# Reading a nanobody interface on a surfactin synthase thioesterase

The target is the surfactin synthase thioesterase subunit from Lachnospiraceae, possibly a single domain of it.

Target sequence: MEKTKLFFLPYAGGSAMGYMTMKRYMDTDLYEPVPLELAGRGSRANEPCYSSIEECLSDLYEKVKVQTANCSYAVFGHSLGAMIGFELLRYIEKKGDSNLLCGIFSGRVAPSVSFPGPVISSLGDKEFLEQFTKLESLPAEMLNNEKILEFIIPVLRADVALSEEYQYYENTPLLADIYVLYGKEDVLIEEEHIDKWKKETLNHCEITSFPGGHFYYKECVETFAKRLDEIMRRYC

Starting nanobody, numbered sequentially along the chain: QVQLQESGGGLVQAGGSLRLSCAASGNILSNNPAGWYRQAPGKEREFVAAILGRDRLEYADSVKGRFTISRDNAKNTVYLQMNSLKPEDTAVYYCASIWLDYWGQGTQVTVSS

Here is the predicted structure of the unmutated complex.
Amino acid sequence: MEKTKLFFLPYAGGSAMGYMTMKRYMDTDLYEPVPLELAGRGSRANEPCYSSIEECLSDLYEKVKVQTANCSYAVFGHSLGAMIGFELLRYIEKKGDSNLLCGIFSGRVAPSVSFPGPVISSLGDKEFLEQFTKLESLPAEMLNNEKILEFIIPVLRADVALSEEYQYYENTPLLADIYVLYGKEDVLIEEEHIDKWKKETLNHCEITSFPGGHFYYKECVETFAKRLDEIMRRYC
Amino acid sequence: QVQLQESGGGLVQAGGSLRLSCAASGNILSNNPAGWYRQAPGKEREFVAAILGRDRLEYADSVKGRFTISRDNAKNTVYLQMNSLKPEDTAVYYCASIWLDYWGQGTQVTVSS
């Protein structure tokens, strides 16, 4: 049996490689952190972005399957990555995969909570960025370079479109354990909506808050990594 | 904390050359948008050069033809070759993983006339 893997899914417009910078704070003797990169960015920049959630889930499952033939694994996802990760776990369990240990979902209320808001992914580039930056910040150096923006906007738009396409449906709760992480000052999070994650598994659901906002783990890297180690130690 | 580490700065006469290097403790420079920015005293940080994709290189107009950005994916390192340096190139130069919003602490380049 190979070492247990922890897959990382990025947030909208992000790259899974961003989480690999935190490996130095993780117990990599216990588990292997692995990027689960979305099409259209990072090492996959030459591939088109996903056009549907189904395409996304099918692609990610194949990537997980080929890497976990001989090991157990867990999936971490933040924000958009938490939504994709949750649906990926449902997809995996429907396939009968017995190597899945748990899901770790960060920076998002339960998938059953609906947030009606404007559809922005079809707006022109300028309006799209204006609306997107009300939800998540972008570096000023990125915003001030049109060539960088031209490269990045299609990826941001595709990721936002996936989030806008998402419709939660009730189904059999997961068998996998769920761990929910969030920042106490995250303006996108209401604690009453975090508790609703508990109904999404038949087994263990544990909720942990951190000081900080939507990207709390960038402010509390060592504490965040320690929490991941604690979770993974339960299975390794 | 993530560390991007610049090196290769220093004092050079106008017309000279320097090569900056940027290494990361983590694979955040390979296959991701990466680049160089600079900040002169009393000015805002400005764009210098970037690698946005495998073959997409972008340069500020003020450095085109003189500076070359490159990357060694195996070493997780980004370089900035600076030729025909001018006193106006004097600044602290910062390496960045642009998409991931990670920055180095900077390296001083001083070009004397």

The structures and binding effects described here all come from computation; none has been measured.

## Trp99 in CDR3

The first variant is p.Trp99Gln, in the binder's third binding loop, CDR3. If this swap were made, binding to the target would probably be untouched, so the starting design remains the running best. In that design, the Trp99 side chain hydrogen-bonds to the backbone of the target's Gly13 and lies against Gly13, Gly14, Arg41, Phe151, Ile152 and Val155. Gln99 keeps the hydrogen bond but touches only Gly13 and Ile152. Elsewhere, the binder's Gln1 reaches target Val221, Leu100 reaches Gly14 and Tyr102 reaches Gly18. The retained hydrogen bond and these small gains may offset the lost aromatic surface.

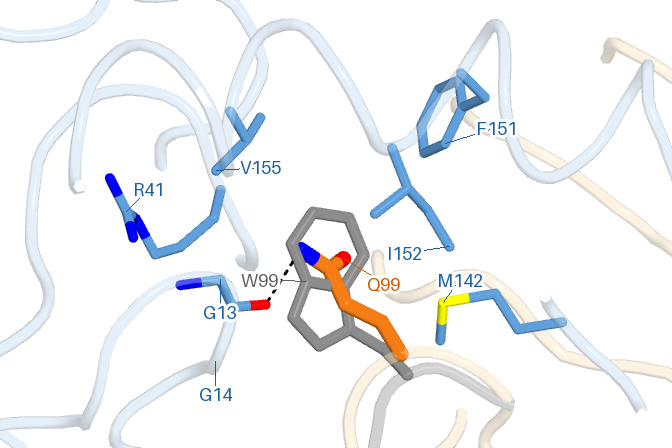
Close-up of p.Trp99Gln, with the old side chain in gray, the new one in orange and target residues including Gly13, Phe151 and Ile152 in blue. Throughout, dashed lines are the polar contacts of just the one model drawn; the text goes by what most predictions agree on, which may be fewer bonds.

## CDR2 beside Asn46

The next variant is p.Arg54Ile, in the second binding loop, CDR2. Predicted affinity for it goes up, and Ile54 is carried forward into the running best. Arg54 makes only marginal contact with the target's Asn46, and its positive charge has no acidic partner in the model. Ile54 settles against Asn46 instead. A plausible reason for the gain is that a compact, uncharged side chain suits this spot better than a charged one with nothing to pair with.

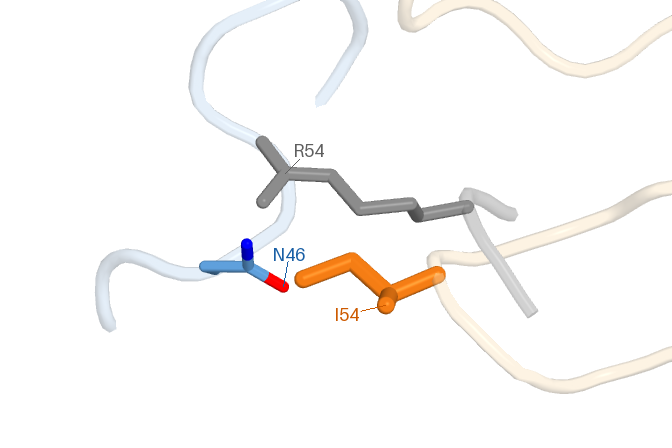
Close-up of p.Arg54Ile beside the target's Asn46.

The following variant changes all three loops at once: p.Ile28Leu + p.Ile54Leu + p.Leu100Gly. Once these swaps are made, the binder is expected to grip the target more loosely than the running best does, and none is kept. Beforehand, Ile28 in CDR1 rests on target Thr21, Ile54 on Asn46, and Leu100 in CDR3 on Ser15, Met17 and Gly18. The model finds no reliable placement for the variant, so its new contacts cannot be read. Two of the swaps merely exchange Ile for its isomer Leu, while Leu100Gly removes a whole nonpolar side chain. That makes position 100 a natural suspect, but the combination cannot prove it.

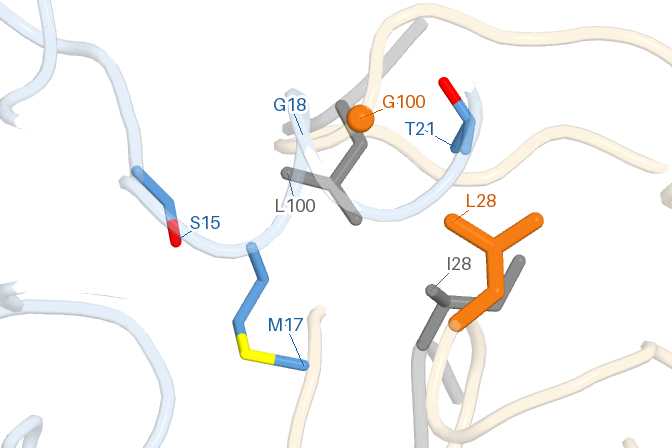
Close-up of p.Leu100Gly and p.Ile28Leu, with the target's Ser15, Met17, Gly18 and Thr21.

## Position 100 in CDR3

Here a single swap, p.Leu100Lys, tests the same position alone. If it were made, binding to the target would probably be badly compromised, so Leu100 stays. Leu100 sits against the target's Ser15, Met17 and Gly18, and the model offers no dependable pose once Lys replaces it. The likely problem is charge: Lys brings a positive group to a place where Leu offered a purely nonpolar surface to neighbors that include the nonpolar Met17.

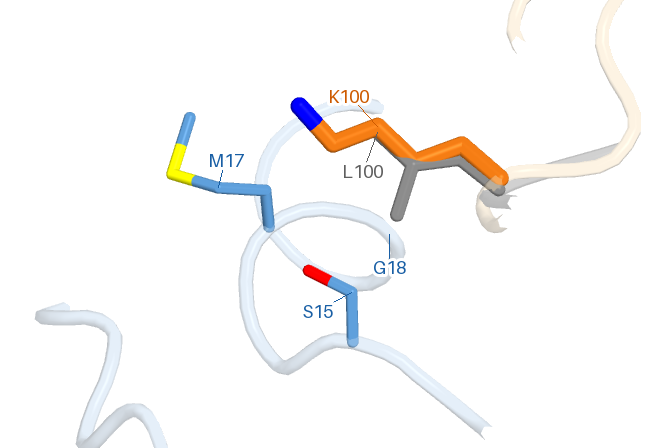
Close-up of p.Leu100Lys, with the target's Ser15, Met17 and Gly18.

## CDR1 and CDR2 over the helices

The variant p.Pro33Phe moves to the first binding loop, CDR1. Its predicted affinity goes up, and Phe33 joins Ile54 in the running best. Pro33 touches the target's Phe151, whereas Phe33 lies against Ile148. The swap also has costs: the binder's Ile28 loses its contact with Thr21, and Ile98 loses its contact with Ile148. Phe's larger nonpolar surface probably outweighs them.

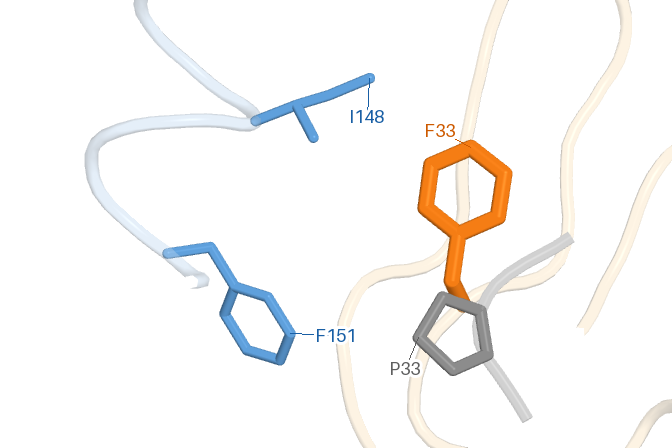
Close-up of p.Pro33Phe, with the target's Ile148 and Phe151.

Next comes p.Ile54Pro, back in CDR2. Once it is made, the binder is predicted to grip the target about as tightly as the running best does, and Ile54 is retained. In the current model Ile54 only grazes Asn46, while Pro54 rests on it more fully. The whole pose shifts as well. Gln3 and Ile28 now meet target Thr21, Asp101 hydrogen-bonds to Tyr11, and Trp99 loses Gly14. These contacts look like a net gain, yet the prediction does not move, and they do not explain why.

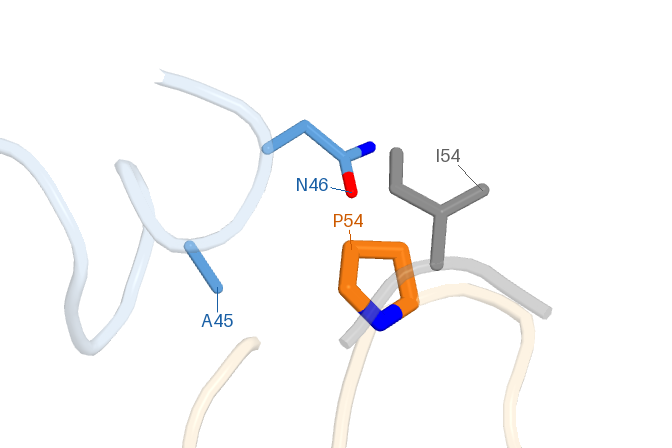
Close-up of p.Ile54Pro, with the target's Ala45 and Asn46.

## The tip of CDR3

The next variant combines p.Leu52Met + p.Trp99His + p.Asp101Tyr. If all three swaps were made, binding to the target would probably be compromised, and the running best is unchanged. Leu52, in CDR2, touches target Phe151; Met52 touches both Ile148 and Phe151. Trp99 hydrogen-bonds to the backbone of Gly13 and covers Gly14, Met142, Phe151 and Ile152, while His99 keeps the hydrogen bond but otherwise meets only Ser15. Asp101 sits on Gly18, and Tyr101 adds Ser15 and a hydrogen bond to Tyr11. The lost aromatic surface at 99 could be to blame, but Gln99 also gave up much of it at no predicted cost, so the cause remains open.

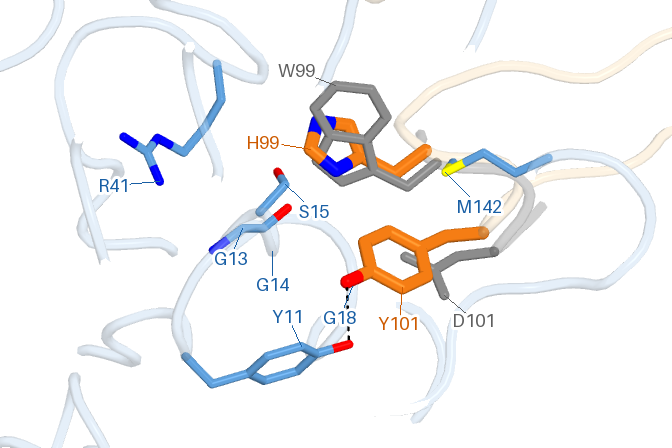
Close-up of p.Trp99His and p.Asp101Tyr, with target residues including Tyr11, Gly13, Ser15, Gly18 and Met142.

Now p.Asp101Ser is tried alone. Predicted affinity for this variant goes down sharply, so Asp101 stays in place. Asp101 lies against the target's Gly18, whereas Ser101 forms a hydrogen bond with Glu141. Binder Asn31 also gains a backbone-to-backbone hydrogen bond with target Ser43. On paper these are improvements, so the visible contacts do not account for the drop.

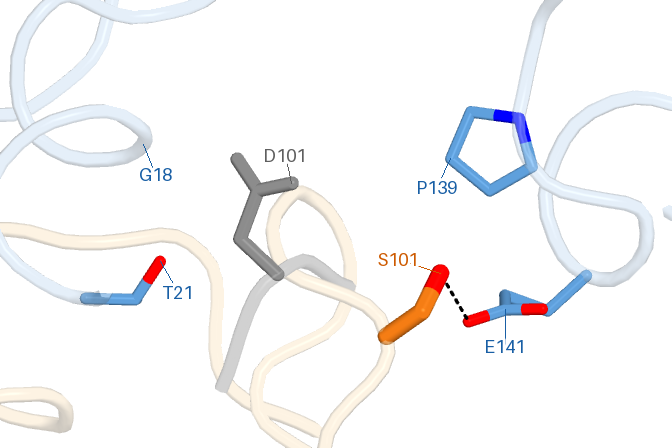
Close-up of p.Asp101Ser, with the target's Gly18, Thr21, Pro139 and Glu141.

The same residue is then changed to histidine, p.Asp101His. With this swap, the binder is expected to grip the target far more loosely than the running best does, and Asp101 is kept again. The contact with target Gly18 is the only one the model shows for Asp101, and the His variant has no trustworthy pose to compare. His is bulkier and lacks Asp's negative charge, but without a reliable pose neither difference can be singled out.

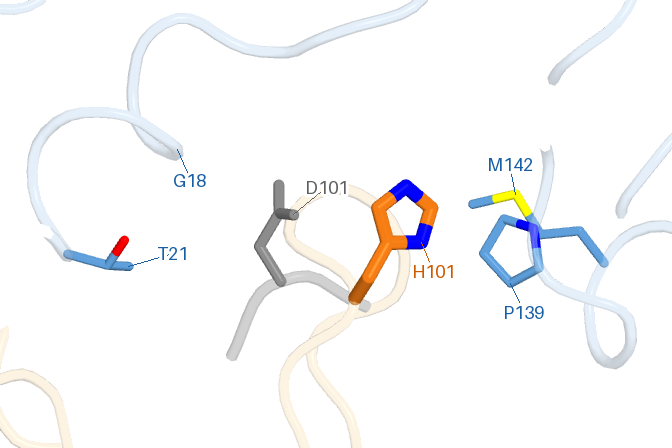
Close-up of p.Asp101His, with the target's Gly18, Thr21, Pro139 and Met142.

The next variant alters three CDR3 positions: p.Ile98Val + p.Leu100Phe + p.Asp101Ser. If they were made together, binding to the target would probably be improved, and all three are carried forward. Ile98 only skims Ser15, Met17 and Gly18, while Val98 rests firmly on Met17. Leu100 now lies against the target's Pro139, Glu141 and Met142, and Phe100 covers the same three residues. Asp101 gives up its contact with Gly18, and Ser101 stays at the margin of Gly18 and Thr21. Nearby, Asn32 gains Gly42, and Trp99 trades Gly14 for Ile148. Since Ser101 alone is predicted to be harmful, its companions seem to change its effect. Phe100's larger nonpolar surface may help, though the credit cannot be divided.

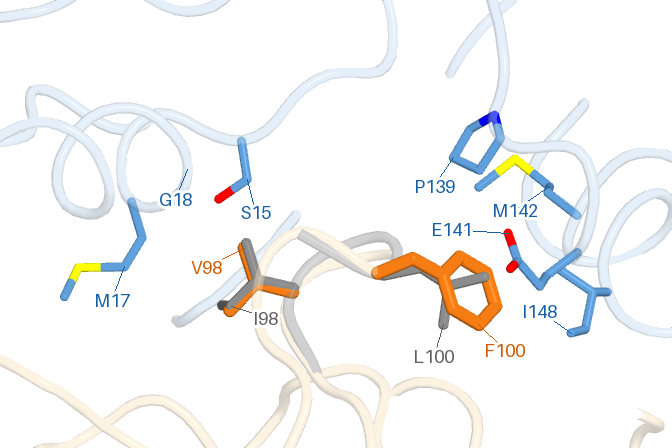
Close-up of p.Leu100Phe and p.Ile98Val, with target residues including Met17, Pro139, Glu141 and Met142.

## Across the three loops

The variant p.Ile54Arg + p.Phe100Gly + p.Ser101Asp spans CDR2 and CDR3. Its predicted affinity goes down sharply, and the running best stands. Before the swaps, Ile54 touches the target's Asn46, Phe100 covers Pro139, Glu141 and Met142, and Ser101 lies loosely near Gly18 and Thr21. Afterward no reliable pose emerges. Gly100 strips away an entire aromatic side chain and Arg54 brings back an unpaired charge. Either could contribute, but the variant does not separate them.

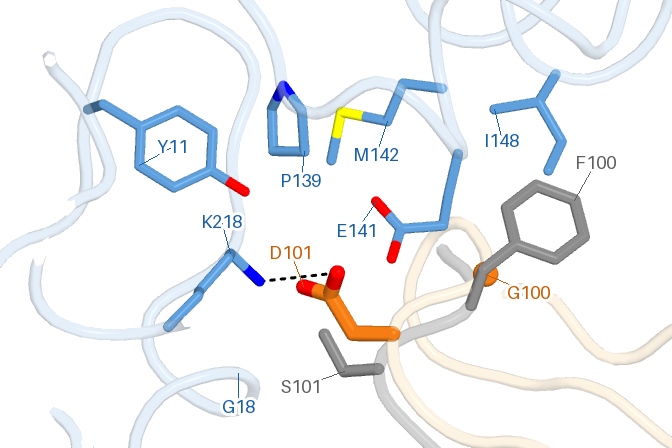
Close-up of p.Ser101Asp and p.Phe100Gly, with target residues including Gly18, Pro139, Glu141 and Met142.

In CDR1, p.Phe33Tyr adds a single hydroxyl group. Once it is made, the binder is predicted to grip the target more loosely than the running best does, so Phe33 remains. Both side chains lie against the target's Ile148. The likely penalty is polarity: the hydroxyl sits near a nonpolar neighbor, and the model shows no hydrogen bond to repay it.

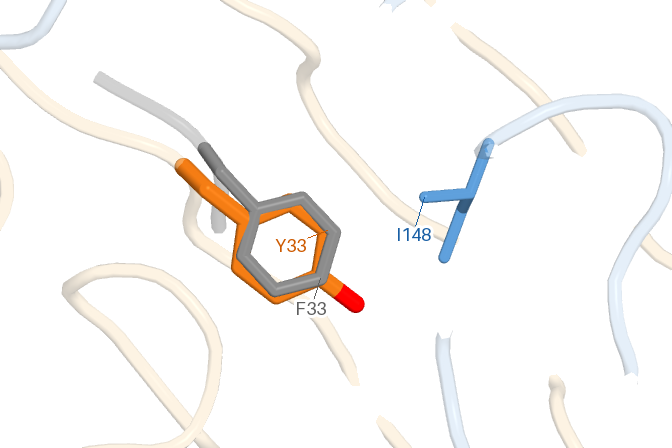
Close-up of p.Phe33Tyr against the target's Ile148.

Another combination follows: p.Asn31Val + p.Arg56Leu + p.Phe100Lys. If these swaps were made, binding to the target would probably be severely compromised, and none is adopted. Asn31 has only loose contact with the target's Gly42, Ser43 and Ala45. Arg56, in CDR2, forms a salt bridge with Glu150, and Phe100 covers Pro139, Glu141 and Met142. The variant has no dependable pose. Leu56 cannot form a salt bridge, and Lys100 puts a charge where Lys was already predicted to do harm on its own. Both fit the result, but their shares are unknown.

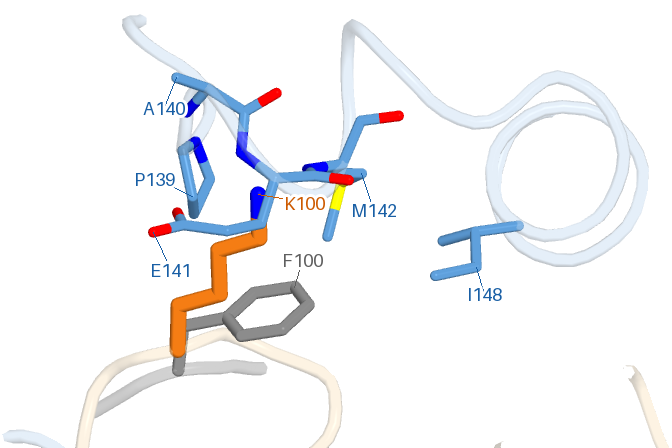
Close-up of p.Phe100Lys, with the variant laid onto the earlier design's pose, near the target's Pro139, Glu141, Met142 and Ile148.

The variant p.Ile28Leu + p.Asn31Tyr + p.Val98Ile changes CDR1 and CDR3. Predicted affinity for it goes down sharply, leaving the running best as it was. Residue 28 moves from target Met17 to Thr21, residue 31 gains firmer contact with Ser43, and residue 98 moves from Met17 to Ile148. The pose shifts too. Gln1 hydrogen-bonds to Arg24 and Phe33 reaches Met142 and Phe151, but Asn32 loses Gly42 and Trp99 loses Ile148 and Phe151. With contacts both won and lost, the size of the drop is not explained.

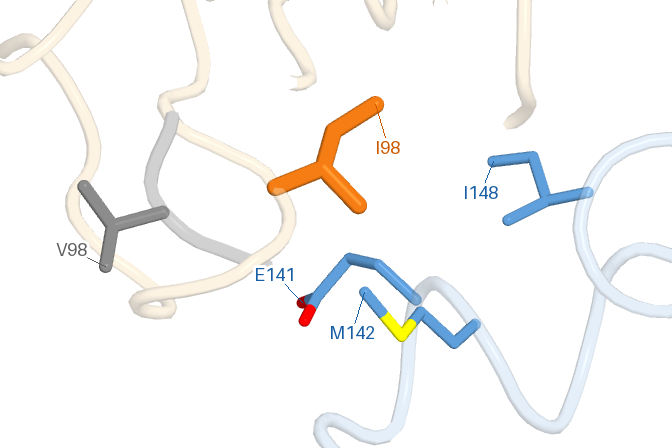
Close-up of p.Val98Ile, with the old binder laid onto the new pose, near the target's Glu141, Met142 and Ile148.

## The assembled interface

The overall best design carries p.Pro33Phe + p.Arg54Ile + p.Ile98Val + p.Leu100Phe + p.Asp101Ser, and its predicted binding is far better than that of the starting nanobody.

Final nanobody: QVQLQESGGGLVQAGGSLRLSCAASGNILSNNFAGWYRQAPGKEREFVAAILGIDRLEYADSVKGRFTISRDNAKNTVYLQMNSLKPEDTAVYYCASVWFSYWGQGTQVTVSS

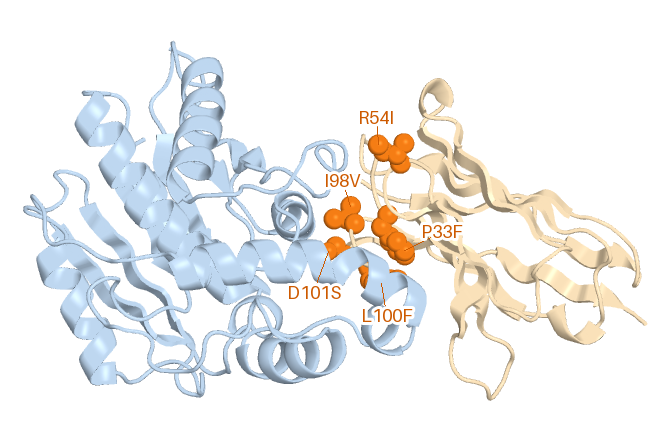
The whole final complex, with the target in pale blue, the binder in pale orange and the side chains that differ from the start as orange spheres.

## What this target wants from a binder

The predictions favor a nonpolar center with charged pairs around it. At binder position 33, they favor Phe over both Pro and Tyr, which points to a large aromatic without a hydroxyl against target Ile148. At 54, beside Asn46, Ile is preferred to Arg, and Pro does about as well as Ile.

Position 100 calls for a bulky nonpolar side chain facing Pro139, Glu141 and Met142. Lys is the clearest thing to avoid there. Gly appears only in losing combinations, so the case against it is weaker, and Phe's advantage over Leu is likewise untested alone. Val98, against Met17, also arrived in company.

Position 101 depends on its surroundings: Ser is predicted to hurt alone but belongs to the best combination. Trp99 covers Met142, Ile148, Phe151 and Ile152 in the final model, yet Gln was tolerated there in the starting design, so its importance is unsettled.

Around this center, Arg45 pairs with target Glu141 and Arg56 with Glu150, while Glu58 lies beside Lys147. Keeping these matched charges is sensible, although only Arg56 was changed, and never alone. Tyr102, which hydrogen-bonds to the backbone of Met17, and Leu52, against Ile148 and Phe151, complete the surface. Above all, the predictions warn against judging a swap by its contact list alone, since several variants gained contacts without any predicted benefit.